# Fitting a minibinder to a DUF1643 protein

The starting design is an 82-residue minibinder with an acidic N-terminal stretch, and it has no reliable predicted position on its target, a DUF1643 domain-containing protein from Synechococcales. Every structure and binding outcome here is computed, and none comes from an experiment.

Target: MGKARFSGCGLYRWWLLRRWDAALPPLLFIGLNPSMADGRRDDPTLRRLVGLARGWGFGSLEVLNLYSRISASPSLLRRVDDPVGAPNDHWLRRRLALQPQAVVWAGWGAGGGLDAGRLAQLAPLLRTRRLHAVGVTASGDPRHPLYVPATAVLQRWSWRDPLALGHPGQT

Starting binder: DEDEDEDEDEDEAENSDYSPGERAQQKATRQRLAAVMDAYVRSGRPSQRYDRLMAQFYLAHAQEDDAAADRVLRQLEREFGR

Folding the sequences together gives this model.
């Protein structure tokens, strides 16, 4: 079963659901942004996320993002006037609140979530949960799952406040 | 993107909430869990019991209930580890 929620203009995706076993718990994933293949059956990133989540014993996957703007790359995302999209923080808060016991999987990749100001904005929300990742990049960011082996495991990931660590503040 | 997943003998988690001793235990736990997953994949036999135990492990791990997580990991090792 699959669902997704897009903006009326079609340029933003706030939430995506895939469910395959209602008897097993949900997994919440937080990525950087939705891809151009976004939610299609042949979306290779989504197939990878679902495959890992099934192997870890979860029955559904919810996909949320730091930025809701659909984009082909982080460099193109940096050029968008409003990469976050106004409803995105509401979707993040709502899904985390509705799933208070769910494991939260972060995978936005290197670069501090595109900009340190965005991570600082989300820190009060995200620090209420123990985040997990499939790996940690050299910069301390949660690794994007596209390139990990099928036997990768989730590990606890320590939130690193970019502003507290001296990263440039942005907003 | 930067790729650090092949550093099995290294973890660069600077400014971690965890002490060096806690990080060593977390690395050992990851190694044990990966070994169980490898054995399960080699068996080629899907098991709802395995799926439930894996989910229980991660739920306890997320709540930082290390005693419960270890009990579940030991059960996974007994039933699915080879």
């Amino acid at each position: 079963m699959g669902k997704a929620r897009f903006s009326g203009c079609g340029l933003y995706r706030w939430w995506l659901l895939r469910r395959w076993d209602a008897a097993l718990p949900p997994l919440l994933f937080i990525g950087l942004n939705p891809s151009m293949a976004d939610g299609r059956r042949d979306d290779p990133t989504l197939r990878r996320l679902v495959g890992l989540a099934r192997g870890w014993g979860f029955g559904s996957l919810e996909v949320l993002n730091l930025y809701s703007r659909i984009s082909a790359s982080p460099s193109l995302l940096r050029r968008v006037d409003d990469p976050v999209g106004a409803p995105n923080d509401h979707w993040l808060r709502r899904r985390l609140a509705l799933q208070p016991q769910a494991v939260v999987w972060a995978g936005w990749g290197a670069g501090g979530g595109l900009d340190a100001g965005r991570l600082a904005q989300l820190a009060p929300l995200l620090r209420t949960r123990r985040l997990h990742a499939v790996g940690v990049t050299a910069s301390g960011d949660p690794r994007h799952p596209l390139y990990v082996p099928a036997t990768a495991v989730l590990q606890r990931w320590s939130w690193r406040d970019p502003l507290a660590l001296g990263h440039p503040g942005q907003t | 993107d930067e790729d650090e997943d092949e550093d099995e003998d290294e973890d660069e988690a600077e400014n971690s909430d965890y002490s060096p001793g806690e990080r060593a235990q977390q690395k050992a736990t990851r190694q044990r869990l990966a070994a169980v997953m490898d054995a399960y994949v080699r068996s080629g036999r899907p098991s709802q019991r395995y799926d439930r135990l894996m989910a229980q492990f991660y739920l306890a791990h997320a709540q930082e209930d290390d005693a419960a997580a270890d009990r579940v990991l030991r059960q996974l090792e007994r039933e699915f580890g080879r």

Each candidate makes substitutions in the baseline, the best binder so far, and is compared with it.

## Helices 2 and 3

Do Glu14 to Tyr, Met37 to Arg and Asp38 to His favour or disfavour binding?

Result: They strongly favour predicted binding, and this becomes the baseline. Arg37, in helix 2, hydrogen-bonds to the backbone of target Gly55 and lies against that residue, Thr151 and Val153. His38 and the loop residue Tyr14 only graze the target. Arg37 looks like an anchor, but the three share the credit.

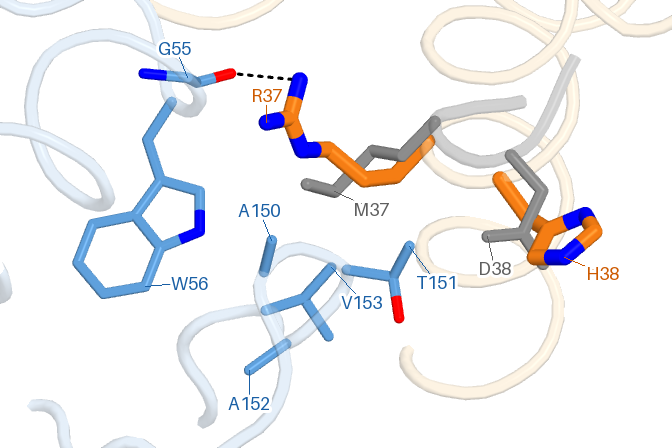
Met37 to Arg and Asp38 to His near target Gly55, Thr151 and Val153, with old side chains gray, new ones orange and target residues blue. Each close-up shows one of several predicted models, with close polar atoms joined by dashes; the description keeps to bonds found in a majority of the models.

Do Met54 to Lys and Leu59 to Thr improve binding?

Result: No, predicted binding is much worse. In the baseline, these helix 3 residues rest on target Trp56 and Pro25, respectively. The candidate has no dependable pose, perhaps because both nonpolar contacts receive more polar side chains.

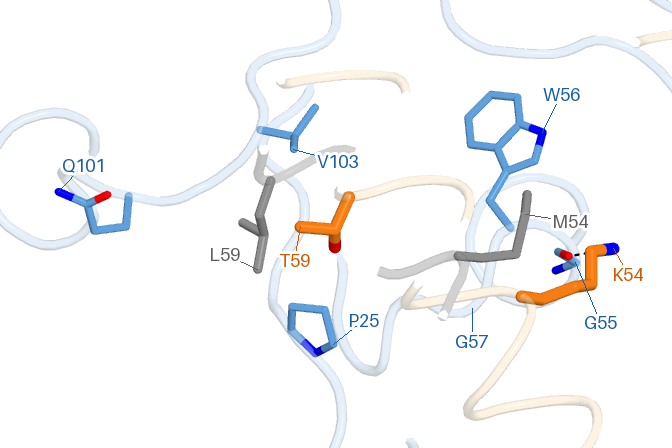
Met54 to Lys and Leu59 to Thr near target Trp56 and Pro25.

Does Asp51 to Lys do anything to binding at all?

Result: Yes, it greatly strengthens predicted binding and is carried forward. Asp51, in helix 3, touches target Leu24, while lysine also reaches Gly57. The pose shifts, and binder Gln48 gains a hydrogen bond to target Asp21. Lysine forms no salt bridge, so its longer carbon chain or the removal of a negative charge may be what helps.

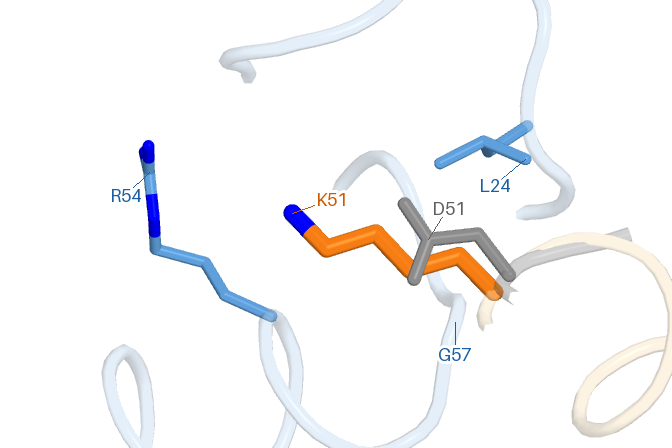
Asp51 to Lys beside target Leu24, Arg54 and Gly57.

If Ala55 to Gly and His61 to Asp were made, would binding suffer?

Result: No, predicted binding improves, and both join the baseline. Asp61 keeps a hydrogen bond to target His132 and trades histidine's hydrogen bonding with Arg156 for a salt bridge. Gly55 only brushes target Pro25, where alanine packs. Binder Ala13 and Asn15 also gain backbone pairing with target Leu163 and Asp161. The charge match is a plausible cause, though neither substitution is tested alone.

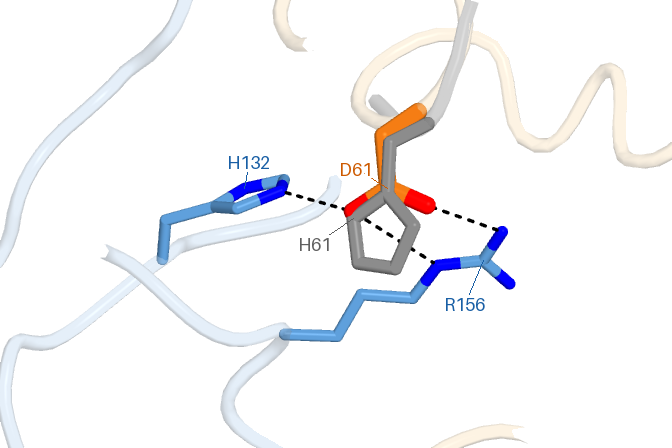
His61 to Asp beside target His132 and Arg156.

## The loop after helix 1 and the face of helix 3

How is binding affected by Asp17 to Glu?

Result: Hardly at all in the prediction, so Asp17 stays. The longer acid swaps a salt bridge with target Arg130 for one with Arg127 and pairs its backbone with Trp159. Binder residues 13 to 15 lose contacts, so gains and losses may cancel.

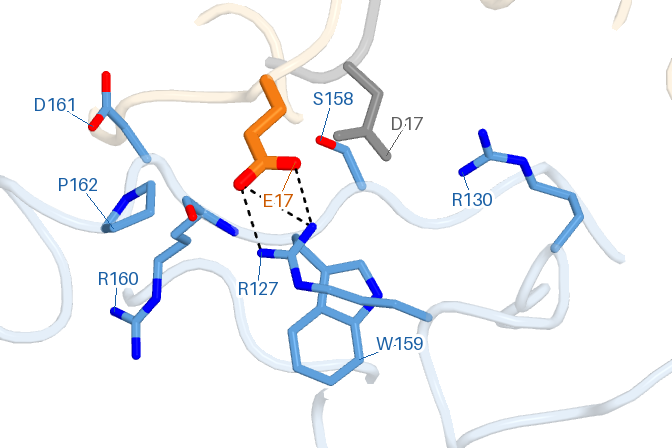
Asp17 to Glu among target Arg127, Arg130, Ser158 and Trp159.

Is Met54 to Asp an upgrade over the baseline?

Result: No, it is a predicted downgrade. Aspartate still touches target Trp56, but a short, charged side chain probably covers an aromatic ring less well than flexible methionine. Binder Lys51 also loses its contact with target Leu24.

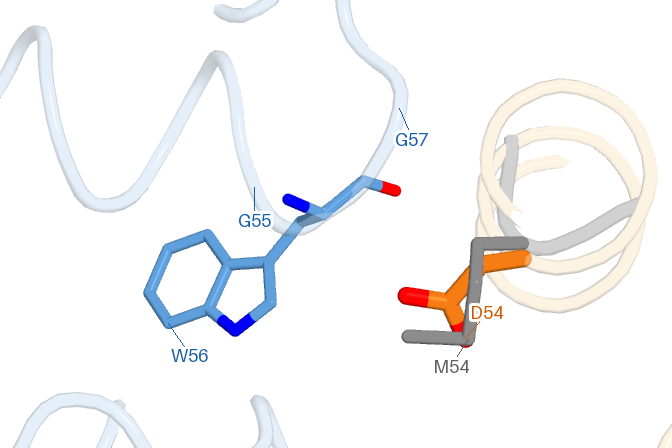
Met54 to Asp beside target Gly55, Trp56 and Gly57.

Do Leu33 to Met and Leu59 to Asp favour or disfavour binding?

Result: They strongly disfavour predicted binding, leaving no reliable pose. The baseline's Leu33, in helix 2, sits on target Val153, and Leu59 on Pro25. Putting a charge against proline's nonpolar ring seems the harsher change, but methionine may contribute.

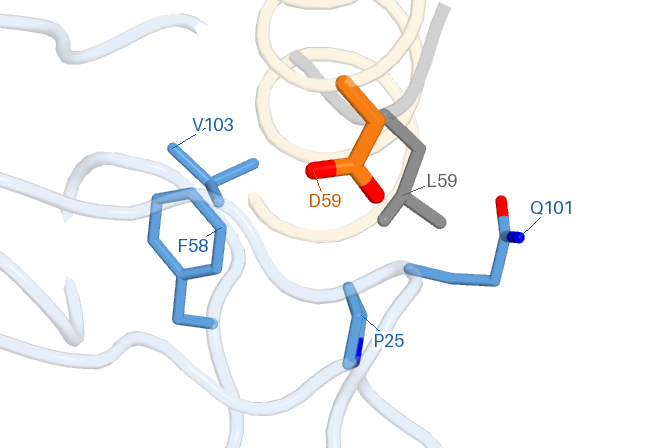
Leu59 to Asp near target Pro25, Gln101 and Val103, with the candidate laid onto the baseline's pose.

Do Asp11 to Lys, Asp61 to Lys and Ala62 to Ile improve binding?

Result: No, predicted binding is far worse, and the pose is different. Lys61 makes no lasting contact, giving up target His132 and Arg156, whose positive charge may repel it. Ile62 reaches beyond target Val103 to Trp56, Phe58 and Leu154, while position 11, in helix 1, remains peripheral. Wider nonpolar contact does not rescue this combination.

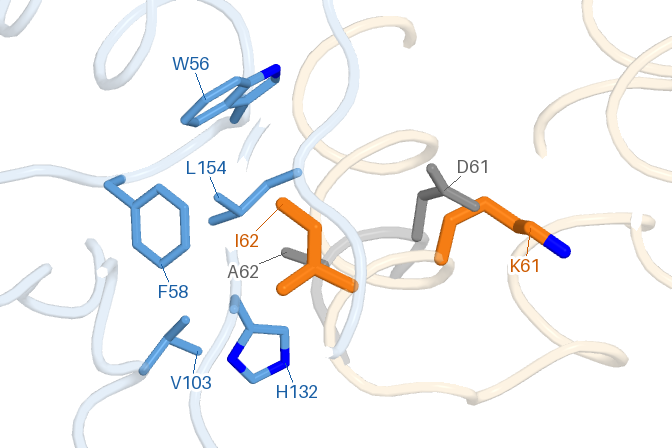
Ala62 to Ile and Asp61 to Lys near target Trp56, Val103 and His132, with the baseline laid onto the new pose.

## The rim of the site

Does Lys51 to Arg do anything to binding?

Result: Not really, it is predicted to be neutral, and Lys51 stays. Arginine lies against the same target residues, Leu24 and Gly57, suggesting that either long, positive side chain suits this spot.

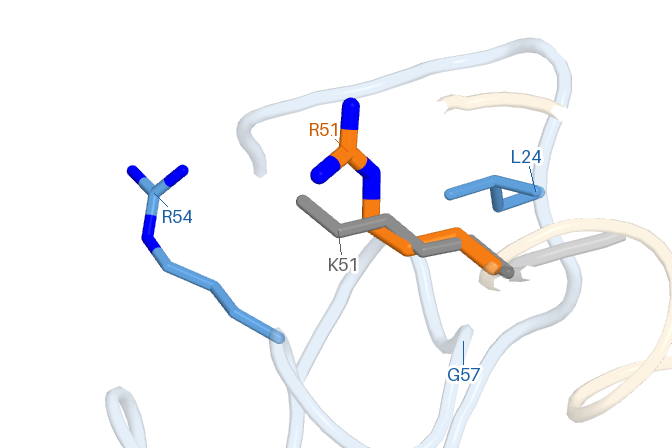
Lys51 to Arg beside target Leu24, Arg54 and Gly57.

Would binding suffer from Glu12 to Lys, Asn15 to His and Arg52 to Tyr?

Result: No, predicted binding holds steady, and the baseline stands. Positions 12 and 52 only skim target Leu163 and Leu24, respectively, before and after. His15 loses the packing on Leu163 but keeps the backbone bond to target Asp161, which needs no particular side chain.

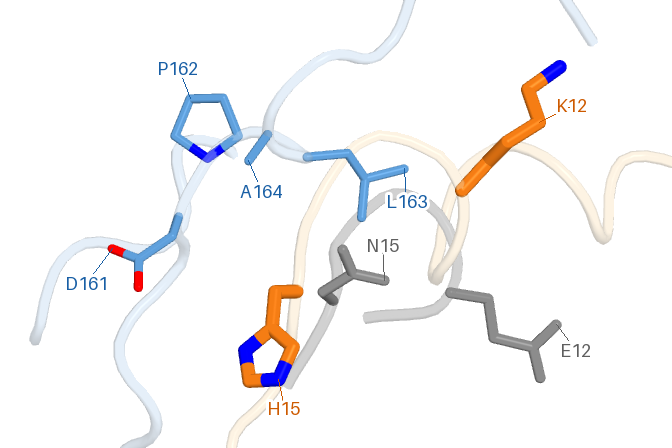
Asn15 to His and Glu12 to Lys near target Asp161, Pro162 and Leu163.

How is binding affected by Ala13 to Leu and Glu64 to Phe?

Result: Negatively, according to the prediction. Glu64, in the loop after helix 3, forms salt bridges with target Arg130 and Arg156; phenylalanine touches both but cannot balance their charge. Binder Asp17 and Tyr18 lose their bonds to Arg130 too, and Leu13 lacks alanine's backbone bond to target Leu163. The lost charge pairing is the likelier cause.

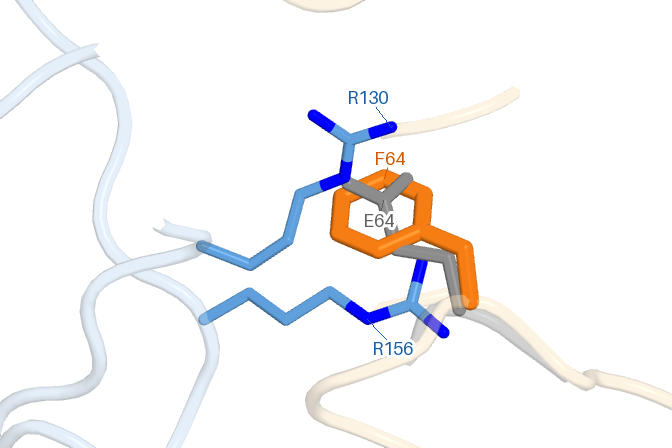
Glu64 to Phe beside target Arg130 and Arg156.

Are Glu10 to Leu and Leu59 to Arg an upgrade?

Result: No, they are a predicted downgrade. Position 10 gives up only a faint contact with target Arg160. Arg59 merely skims target Pro25, Gln101 and Val103, where leucine rests firmly on Pro25. This again suggests that position 59 prefers a nonpolar side chain, although it never changes alone.

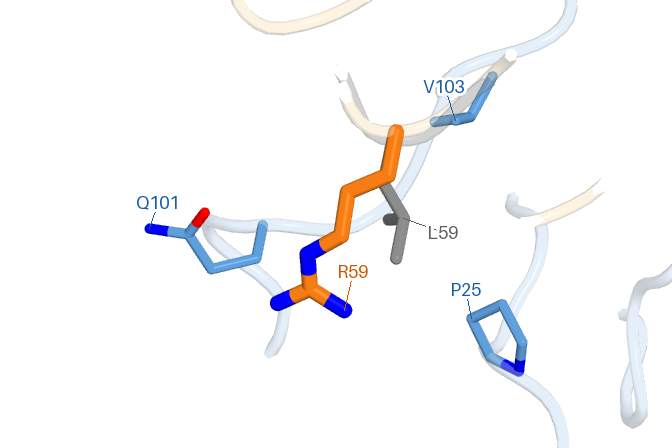
Leu59 to Arg near target Pro25, Gln101 and Val103.

## Around target residues 150 to 163

Do Arg37 to Ser and Tyr58 to Ile favour or disfavour binding?

Result: They strongly disfavour predicted binding, and the pose shifts. Arg37 hydrogen-bonds to the backbone of target Gly55 and Ala150, whereas short serine reaches only Thr151. Ile58, in helix 3, still packs against target Trp56, Phe58 and Leu154, but loses tyrosine's hydrogen bond to the Leu154 backbone. Either loss could matter.

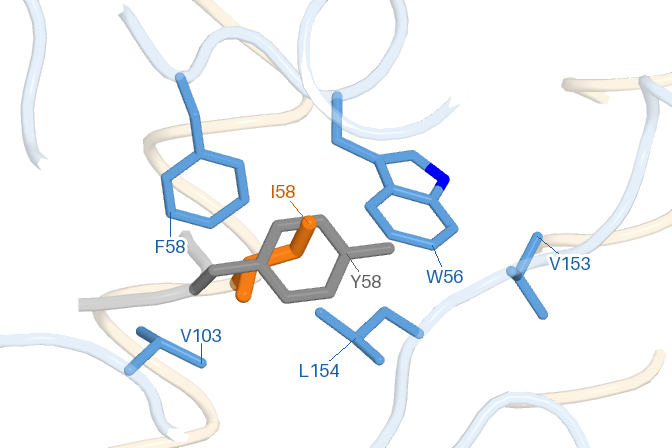
Tyr58 to Ile among target Trp56, Phe58, Val103 and Leu154.

Does Ala34 to Val improve binding?

Result: No, it is roughly neutral in the prediction, so Ala34 stays. Both side chains rest on target Val153 from helix 2, and the added bulk finds no new partner. Binder Ala13 and Asn15 lose their backbone pairing without evident cost.

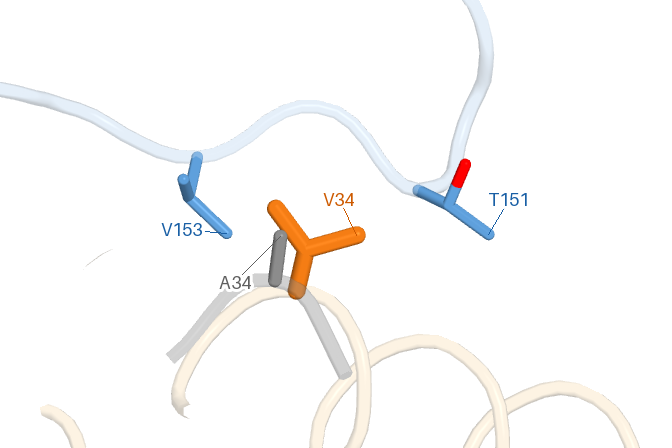
Ala34 to Val beside target Thr151 and Val153.

Do Glu10 to Ile and Asn15 to Asp do anything to binding?

Result: Not really, predicted binding is level, and neither is kept. Ile10 only brushes target Thr137, Ala138 and Gly140. Asp15 leaves target Asp161 and Leu163 to hydrogen-bond with Ser158, a bond that binder Ser16 loses. This stretch seems able to settle in several comparable ways.

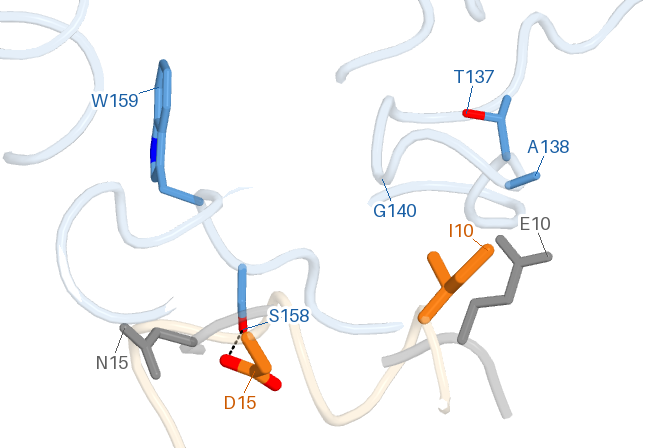
Asn15 to Asp and Glu10 to Ile near target Ser158, Thr137 and Ala138, with the baseline laid onto the new pose.

Would binding suffer from Ala34 to Val, Met54 to Phe and Tyr58 to Leu?

Result: Yes, predicted binding suffers badly. Val34 stays on target Val153 and is neutral alone, which points toward the other two. Phe54 touches target Trp56 and Val153 but may be too bulky or rigid. Leu58 keeps the nonpolar contacts yet, like isoleucine, lacks the hydrogen bond to target Leu154.

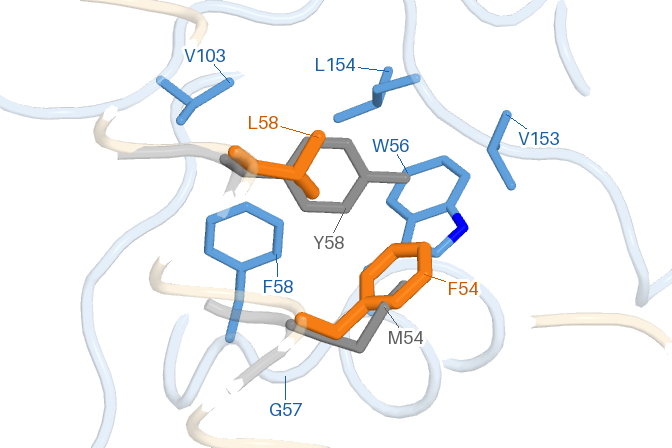
Tyr58 to Leu and Met54 to Phe near target Trp56, Phe58, Val153 and Leu154.

How is binding affected by Glu12 to Arg and Arg37 to Lys?

Result: Predicted binding barely changes, and the baseline stands. Arg12 has no lasting contact where glutamate has only a faint one. Lys37 hydrogen-bonds to the backbone of target Ala150 and Ala152 and packs against Trp56, Thr151 and Val153, apparently doing arginine's job.

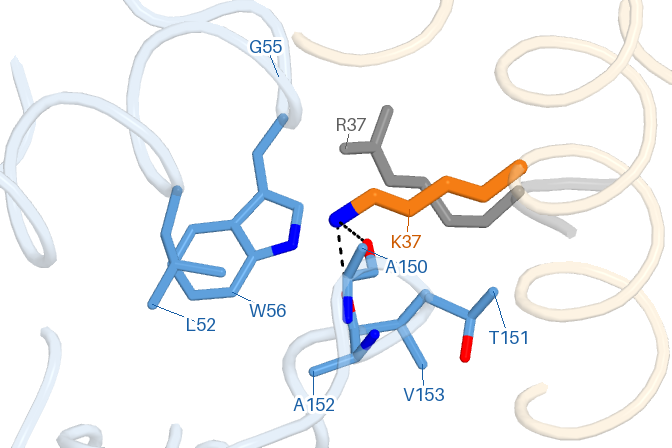
Arg37 to Lys among target Gly55, Trp56, Ala150, Ala152 and Val153.

## What the target wants

The best design carries Glu14 to Tyr, Met37 to Arg, Asp38 to His, Asp51 to Lys, Ala55 to Gly and His61 to Asp. It has a confidently modelled interface and far better predicted binding than the start.

Final binder: DEDEDEDEDEDEAYNSDYSPGERAQQKATRQRLAAVRHAYVRSGRPSQRYKRLMGQFYLADAQEDDAAADRVLRQLEREFGR

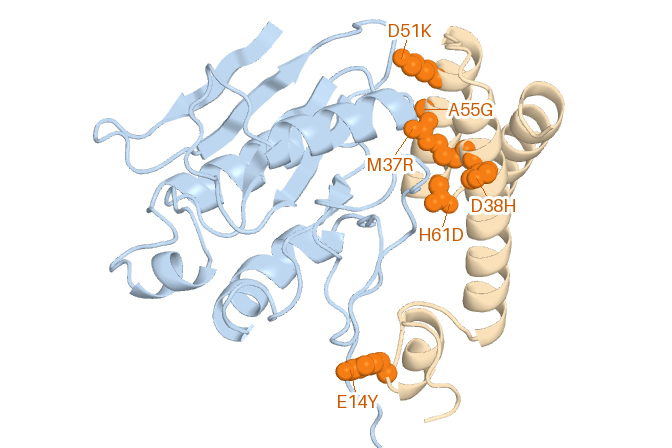
The whole final complex, with the target pale blue, the binder pale orange and side chains that differ from the start as orange spheres.

The predictions favour a nonpolar centre, with binder Met54 on target Trp56, Leu59 on Pro25, and Tyr58 both packing against Trp56 and Phe58 and bonding to the Leu154 backbone. Binder Leu33 and a small residue at 34 cover target Val153.

Around that centre, they favour lysine or arginine at binder position 37, reaching the target backbone near Ala150, and at 51, against target Leu24 and Gly57. Acids at binder positions 17, 61 and 64 suit the target's basic patch of Arg127, Arg130 and Arg156. Positions 10, 12, 15 and 52 appear tolerant.

The predictions argue against aspartate at 51 or 54. Less certainly, because these changes come in combinations, they discourage lysine or phenylalanine at 54, polar or charged residues at 59, aliphatic replacements for Tyr58, a short side chain at 37, and removing the acid at 61 or 64.